Side-chain replacements in a minibinder against a DUF3849 domain protein

A tryptophan on a target helix was the most distinctive residue of the site. Beside it lay a loop bearing a phenylalanine and a glycine, with a histidine and several charged residues nearby. The target was a DUF3849 domain-containing protein from an uncultured Oscillibacter species, and the binder was a two-helix design of 66 residues. All structures and binding outcomes described here came from computation, not measurement.

Target sequence: MNQVPYEKTRAIPLYPENARYAKTHSEIDLFRASQKANIACRDAIDAAIWTGFDGMHLPETVAKNVLAEFGPERVSHVLAATLLDKLADERISDHNLVWAKSVPMFDTGTRHYDYAIQSHPVKLDEFVTLVRKELAAEKERQSQKPSIKGRLAKNPAPGGRPKDKAHDAGAR

Starting binder sequence: SKYSLEELEKNEKKVLKEILKRIKEAYKKAKKGGKKAIKKYRSVLSELDFYQRAFARIFRKRFASQ

The predicted pose of the binder on its target:
Amino acid sequence: MNQVPYEKTRAIPLYPENARYAKTHSEIDLFRASQKANIACRDAIDAAIWTGFDGMHLPETVAKNVLAEFGPERVSHVLAATLLDKLADERISDHNLVWAKSVPMFDTGTRHYDYAIQSHPVKLDEFVTLVRKELAAEKERQSQKPSIKGRLAKNPAPGGRPKDKAHDAGAR
Amino acid sequence: SKYSLEELEKNEKKVLKEILKRIKEAYKKAKKGGKKAIKKYRSVLSELDFYQRAFARIFRKRFASQ
Repeated sequence: MNQVPYEKTRAIPLYPENARYAKTHSEIDLFRASQKANIACRDAIDAAIWTGFDGMHLPETVAKNVLAEFGPERVSHVLAATLLDKLADERISDHNLVWAKSVPMFDTGTRHYDYAIQSHPVKLDEFVTLVRKELAAEKERQSQKPSIKGRLAKNPAPGGRPKDKAHDAGAR
Repeated sequence: SKYSLEELEKNEKKVLKEILKRIKEAYKKAKKGGKKAIKKYRSVLSELDFYQRAFARIFRKRFASQ
């Protein structure tokens, strides 16, 4: 398998639809590029778990490195696909299953994802917890950057109206 | 390594003891048949394989550096 350089892999967007949709919309090359990146992500996660286990735990760096290489959307997608494939395994924590069900997924037309992690559920659950921790930490770091978005986007207005009442806009 | 050999050995023994108990329980259910029970048994066997191989790698690496 060709290894895509770090920045090139992260630049490949996650294709959010199945192969049938992609074919119908003349987007099959985008689907195939995304699928290859999903498989590479799965393999990288398996390798990170194997090499990162130190006899007690997985270090946080294994999750950070995978997220840096593949980006949060692809990593979340591959992990959710794996957890949904393993729904009956009691070694997957309820918190991680709830999280996996919240990740946007597409209909494959089958009950199996080609890029589901096939290895060990115990360390998979720990890895998901580390990924979720890093995702939360990155979100916190982004919210601390000074930006016009950060000052305006605390609670977007429903329906996109400029204002509800001018009186309310002047209060506080 | 940030863990002593004693800490790693203690954790290895703890982990393997827990897994072997789960294998015994899953095997009893899998003998009765059923897709779900057999899948669970294979999954716990996969867990044993992972830890046996992981600890073998860790200890081989530790003793090779001595």

In the starting model, the binder's second helix supplied most of the interface. Its Phe50, Arg53 and Arg57 lay against target Trp50, while its Tyr51, Ala54, Phe55 and Ile58 met target Phe53. Near the binder's N terminus, Tyr3, Leu8 and Asn11 covered target Asp54, Gly55 and Met56, and elsewhere binder Glu47 formed a salt bridge with target Arg91. Each candidate carried replacements in the binder and was compared with the baseline, the best design up to that point.

The first candidate, Ile23Ala with Phe50Trp, was predicted to improve binding. Position 23, in the first helix, made no lasting target contact in either form. Binder Phe50 had packed against target Ile49, Trp50, His120 and Lys123; the tryptophan kept the first two and exchanged the others for Phe53. Binder Ala54 also gained contact with target Trp50. The broader indole ring plausibly suited this hydrophobic patch, although its effect was not isolated. Both replacements entered the baseline.

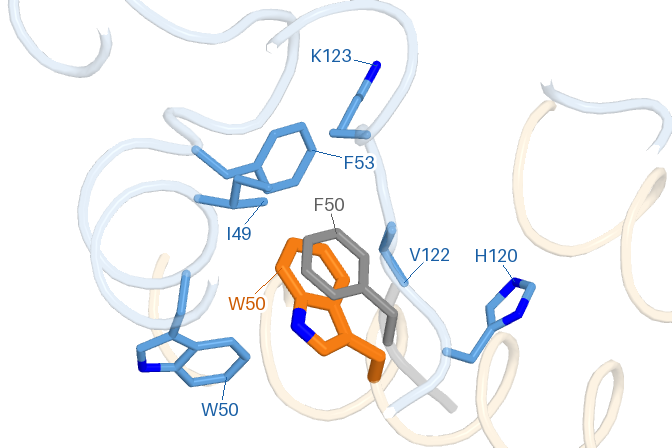
Phe50Trp near target Ile49, Trp50, Phe53, His120 and Lys123, with the old side chain in gray, the new one in orange and target residues in blue. Each close-up shows one of several predicted models, with close polar atoms joined by dashes; a bond that most other predictions lack is treated as absent in the text.

The combination of Arg22Leu, Gly34Asp and Ile58Val was favored by the calculation. Binder Arg22 had placed a positive charge near target Arg91, whereas leucine packed against that residue without repulsion. Position 34, in a loop, stayed clear of the target. The smaller valine at 58 retained target Asp54 and touched Gly55 in place of Phe53. Binder Lys40 gained a salt bridge to target Asp89, and binder Tyr51 lost target Phe53. Relief of repulsion was one possible cause, and all three replacements were carried forward.

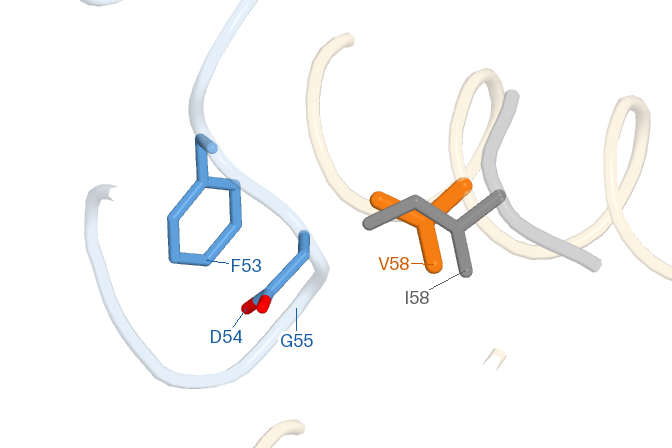
Ile58Val beside target Phe53, Asp54 and Gly55.

Trp50Asp with Arg53Val was predicted to impair binding severely, and no reliable complex emerged. In the baseline, binder Trp50 had packed against target Ile49, Trp50, Phe53 and Lys123, and binder Arg53 against target Trp50. Aspartate offered little nonpolar surface and would be costly to bury, making it the likelier cause, though the short valine may have contributed.

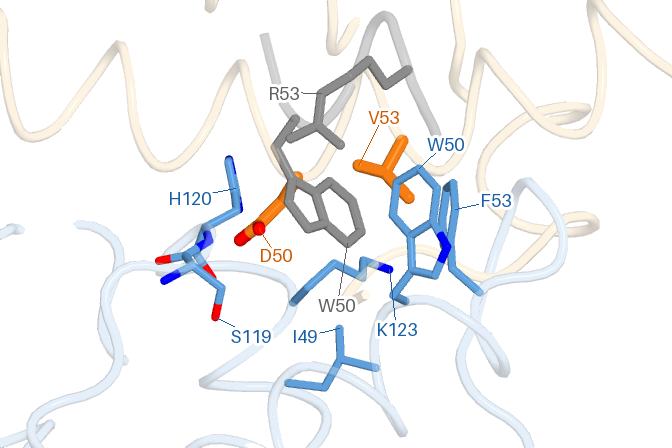
Trp50Asp and Arg53Val overlaid on the baseline pose, near target Ile49, Trp50, Phe53 and Lys123.

Lys2Tyr together with Glu7Leu was strongly disfavored, leaving the binder's placement uncertain. Binder Lys2, in the N-terminal loop, had made no persistent contact, and Glu7, in the first helix, had only grazed target Met56. These contacts did not explain so large an effect.

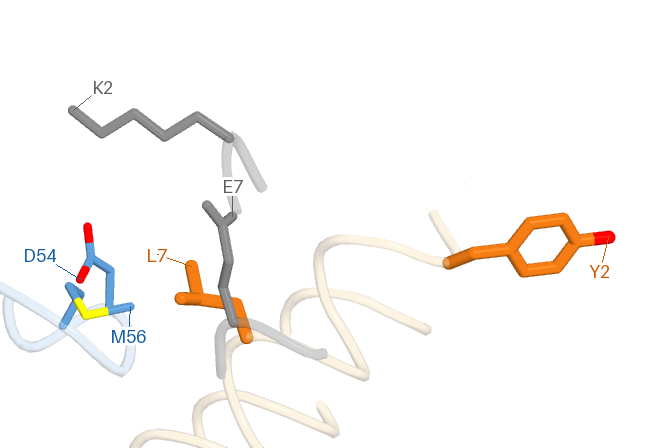
Lys2Tyr and Glu7Leu overlaid on the baseline pose, with target Asp54 and Met56.

The calculation weighed heavily against Phe55Tyr with Arg57Met and could not place this candidate with confidence. Binder Phe55 had rested on target Phe53 and Gly55, and binder Arg57 on target Trp50 and Thr51. Glycine leaves backbone exposed for a flat ring to lie against, and an added hydroxyl may have fitted poorly there. Methionine, meanwhile, lacked arginine's capacity to donate hydrogen bonds. Either replacement could have been responsible.

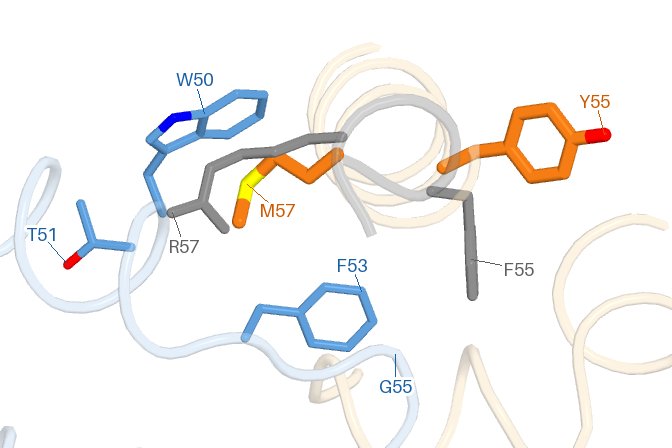
Phe55Tyr and Arg57Met overlaid on the baseline pose, beside target Trp50, Thr51, Phe53 and Gly55.

Glu7Asp with Phe55Lys was predicted to impair binding greatly, again without a dependable pose. The first replacement shortened a side chain that had scarcely reached target Met56. The second put a flexible, charged chain where a ring had covered target Phe53 and Gly55, which seemed the more damaging change.

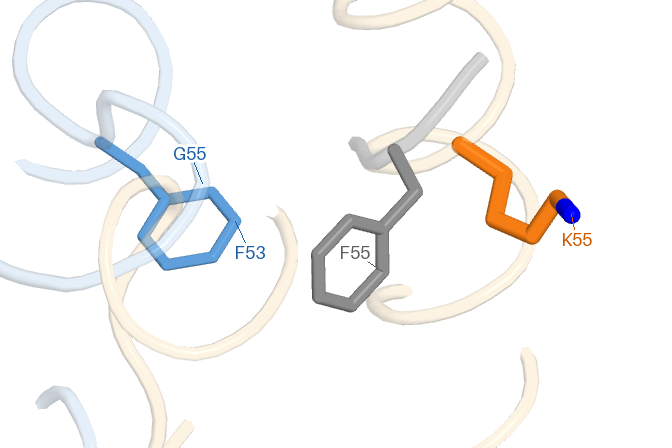
Phe55Lys overlaid on the baseline pose, next to target Phe53 and Gly55.

Ala54Leu and Phe55Ser together were sharply disfavored. Leucine touched target Trp50 and Phe53, as alanine had, but serine kept none of the phenylalanine's contacts. Binder Trp50 gained target Ser119 and lost Phe53, binder Tyr51 lost target Lys123, and the salt bridge from binder Lys40 to target Asp89 disappeared. Removing the ring probably uncovered the target loop, while added bulk at 54 may have disturbed neighboring packing.

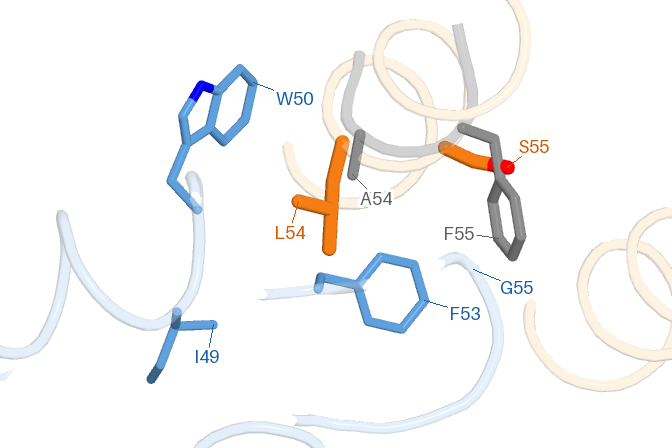
Ala54Leu and Phe55Ser with target Ile49, Trp50, Phe53 and Gly55.

Ile19Glu with Arg53Leu was predicted to improve binding. Binder Ile19, in the first helix, had had no regular partner, whereas glutamate packed against target His120 and hydrogen-bonded to it. Leucine at 53 preserved the contact with target Trp50, offering a wholly nonpolar side chain to the ring. Binder Trp50 traded target Phe53 for Ser119, binder Leu22 lost its packing on target Arg91, and binder Lys40 lost its salt bridge to target Asp89. The new hydrogen bond and nonpolar packing may have outweighed these losses, and both replacements joined the baseline.

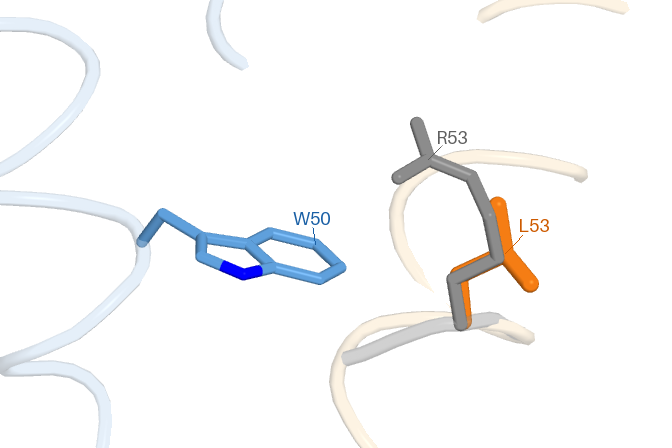
Arg53Leu against target Trp50.

Glu19Asp with Tyr51Asp was disfavored by a wide margin and yielded no trustworthy complex. Both original binder residues had contacted target His120. Aspartate at 19 kept the charge but may have been too short for the hydrogen bond, while aspartate at 51 removed a ring that had packed against the histidine.

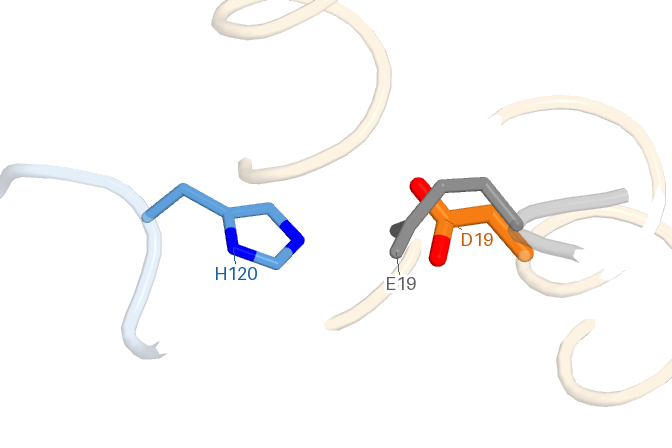
Glu19Asp overlaid on the baseline pose, near target His120.

For Ala54Met with Phe55Asn, the prediction was a large impairment of binding. Methionine kept target Trp50 and Phe53 and reached Lys123, which binder Trp50 no longer touched. Asparagine only brushed target Phe53 and Gly55. Binder Glu19 gained a salt bridge to target Arg91, binder Leu22 packed on target Glu90 and Arg91, and binder Lys40 no longer lay near that arginine's like charge. These gains apparently could not offset the missing ring at 55, crowding at 54, or both.

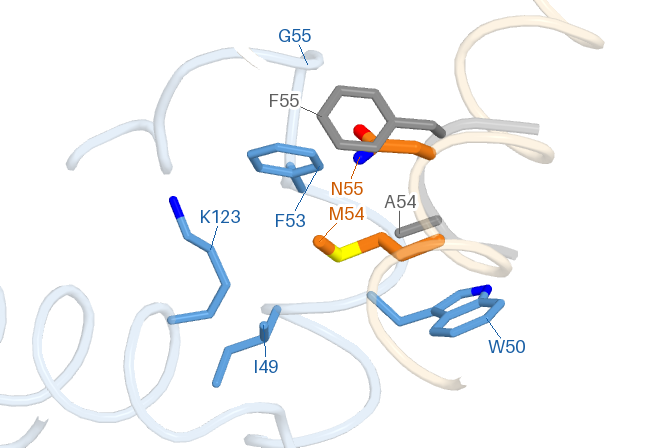
Ala54Met and Phe55Asn among target Ile49, Trp50, Phe53, Gly55 and Lys123.

Trp50Glu combined with Arg57Ile was heavily disfavored, and its binding mode was unresolved. Binder Trp50 had spanned target Ile49, Trp50, Ser119, His120 and Lys123, a surface that glutamate, like aspartate, was poorly suited to cover. Binder Arg57 had packed on target Trp50 and Thr51 and hydrogen-bonded to the Thr51 backbone, a bond that an isoleucine side chain could not supply.

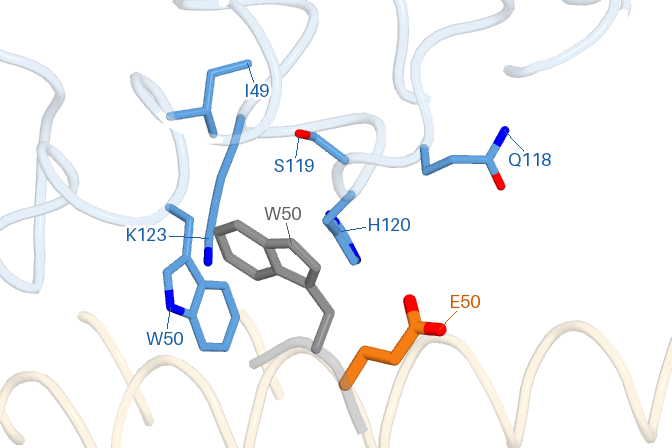
Trp50Glu with target Ile49, Trp50, Ser119, His120 and Lys123.

Leu8Ile with Leu53Phe left predicted binding essentially unchanged. Isoleucine packed on target Gly55, and the new phenylalanine on target Trp50, just as the two leucines had. Both positions seemed to accept another hydrophobic shape, but the baseline was retained.

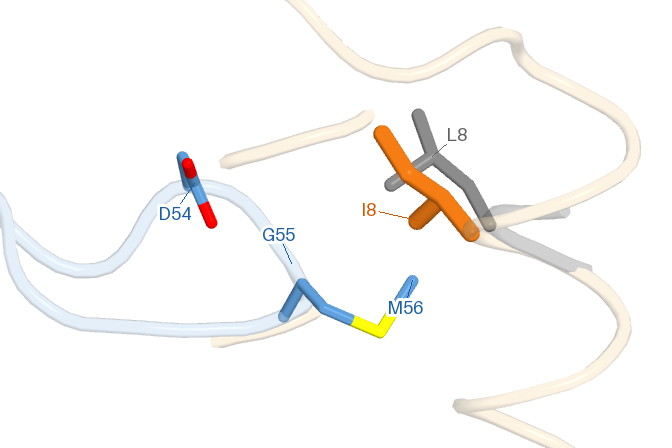
Leu8Ile beside target Asp54, Gly55 and Met56.

Glu19Arg with Tyr51Ser was predicted to impair binding substantially, with no convincing pose. Arginine reversed the charge of the binder residue that had hydrogen-bonded to target His120, and serine removed the ring that had packed against it. Disrupting both contacts with the histidine was a plausible explanation.

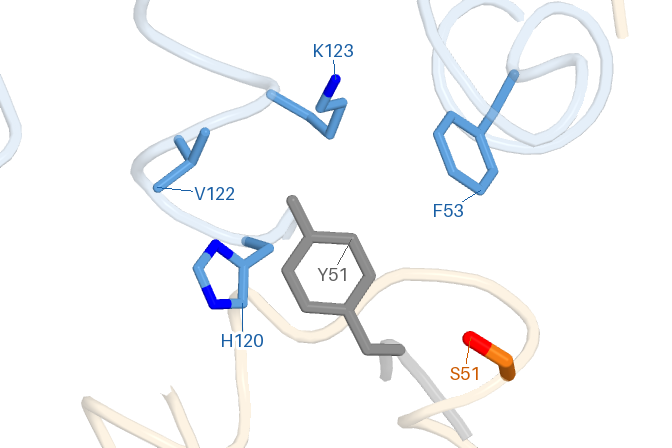
Tyr51Ser overlaid on the baseline pose, near target Phe53, His120, Val122 and Lys123.

The candidate bearing Tyr3His, Glu7Ile and Glu47Asn was strongly disfavored and could not be positioned reliably. Binder Tyr3 had packed on target Asp54 and Met56, with Glu7 marginally touching the latter. Binder Glu47 had packed on target His120 and Pro121 and paired with Arg91, despite lying near the like-charged Asp89. Neutral asparagine could not keep that salt bridge, though the smaller ring at 3 or the replacement at 7 might also have mattered.

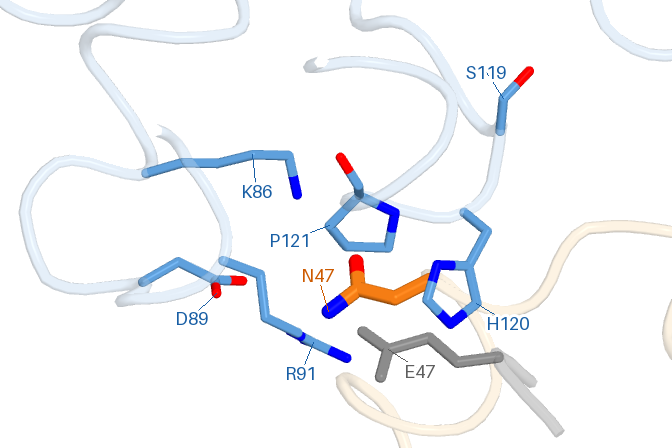
Glu47Asn overlaid on the baseline pose, with target Asp89, Arg91, His120 and Pro121.

Leu22Val, Glu47Leu and Tyr51Phe were together predicted to impair binding markedly, and no credible pose was found. Binder Leu22 had made only slight contact with target Arg91, and phenylalanine at 51 kept the ring that had met target His120, lacking only the hydroxyl. Leucine at 47 removed the charge paired with target Arg91, which pointed again to that salt bridge without isolating it.

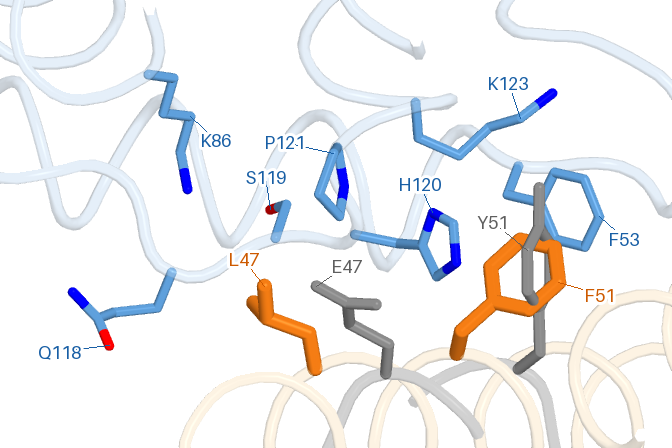
Glu47Leu and Tyr51Phe overlaid on the baseline pose, near target Phe53, His120, Pro121 and Lys123.

The calculation strongly disfavored Glu19Val with Val58Trp, giving no well-defined complex. Valine at 19 could not hydrogen-bond to target His120, although earlier baselines had docked with isoleucine there. Binder Val58 had fitted against target Phe53, Asp54 and Gly55, where tryptophan may have been too bulky.

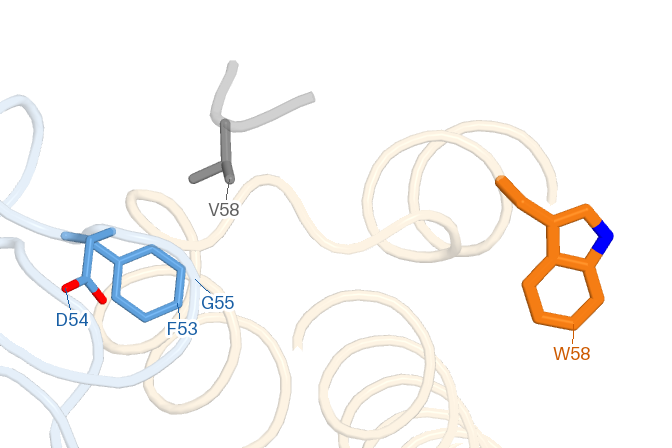
Val58Trp overlaid on the baseline pose, beside target Phe53, Asp54 and Gly55.

The best design was therefore the eighth candidate, carrying Ile19Glu, Arg22Leu, Ile23Ala, Gly34Asp, Phe50Trp, Arg53Leu and Ile58Val. It was predicted to bind far better than the starting design, with a confidently modelled interface.

Final binder sequence: SKYSLEELEKNEKKVLKEELKLAKEAYKKAKKGDKKAIKKYRSVLSELDWYQLAFARVFRKRFASQ

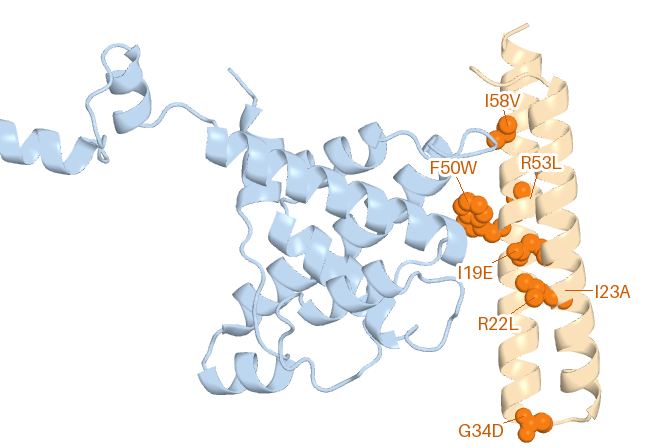
The final complex, with the target in pale blue, the binder in pale orange and side chains differing from the start as orange spheres.

Overall, the predictions favored close hydrophobic coverage of target Trp50, Phe53 and Gly55, with the caveat that no replacement was tested alone. On the binder, this meant tryptophan at 50, leucine or phenylalanine at 53, alanine at 54, phenylalanine at 55 and a compact aliphatic residue at 58. Around this core, the preferred design used Glu19 and Tyr51 against target His120, Glu47 against target Arg91, and Arg57 against the target Thr51 backbone. Binder Tyr3, leucine or isoleucine at 8, and Asn11 covered the target loop from Asp54 to Met56. The calculations argued against acidic residues at 50, polar groups at 55, added bulk at 54 or 58, removal of the charge at 47, and a positive charge at 22 near target Arg91.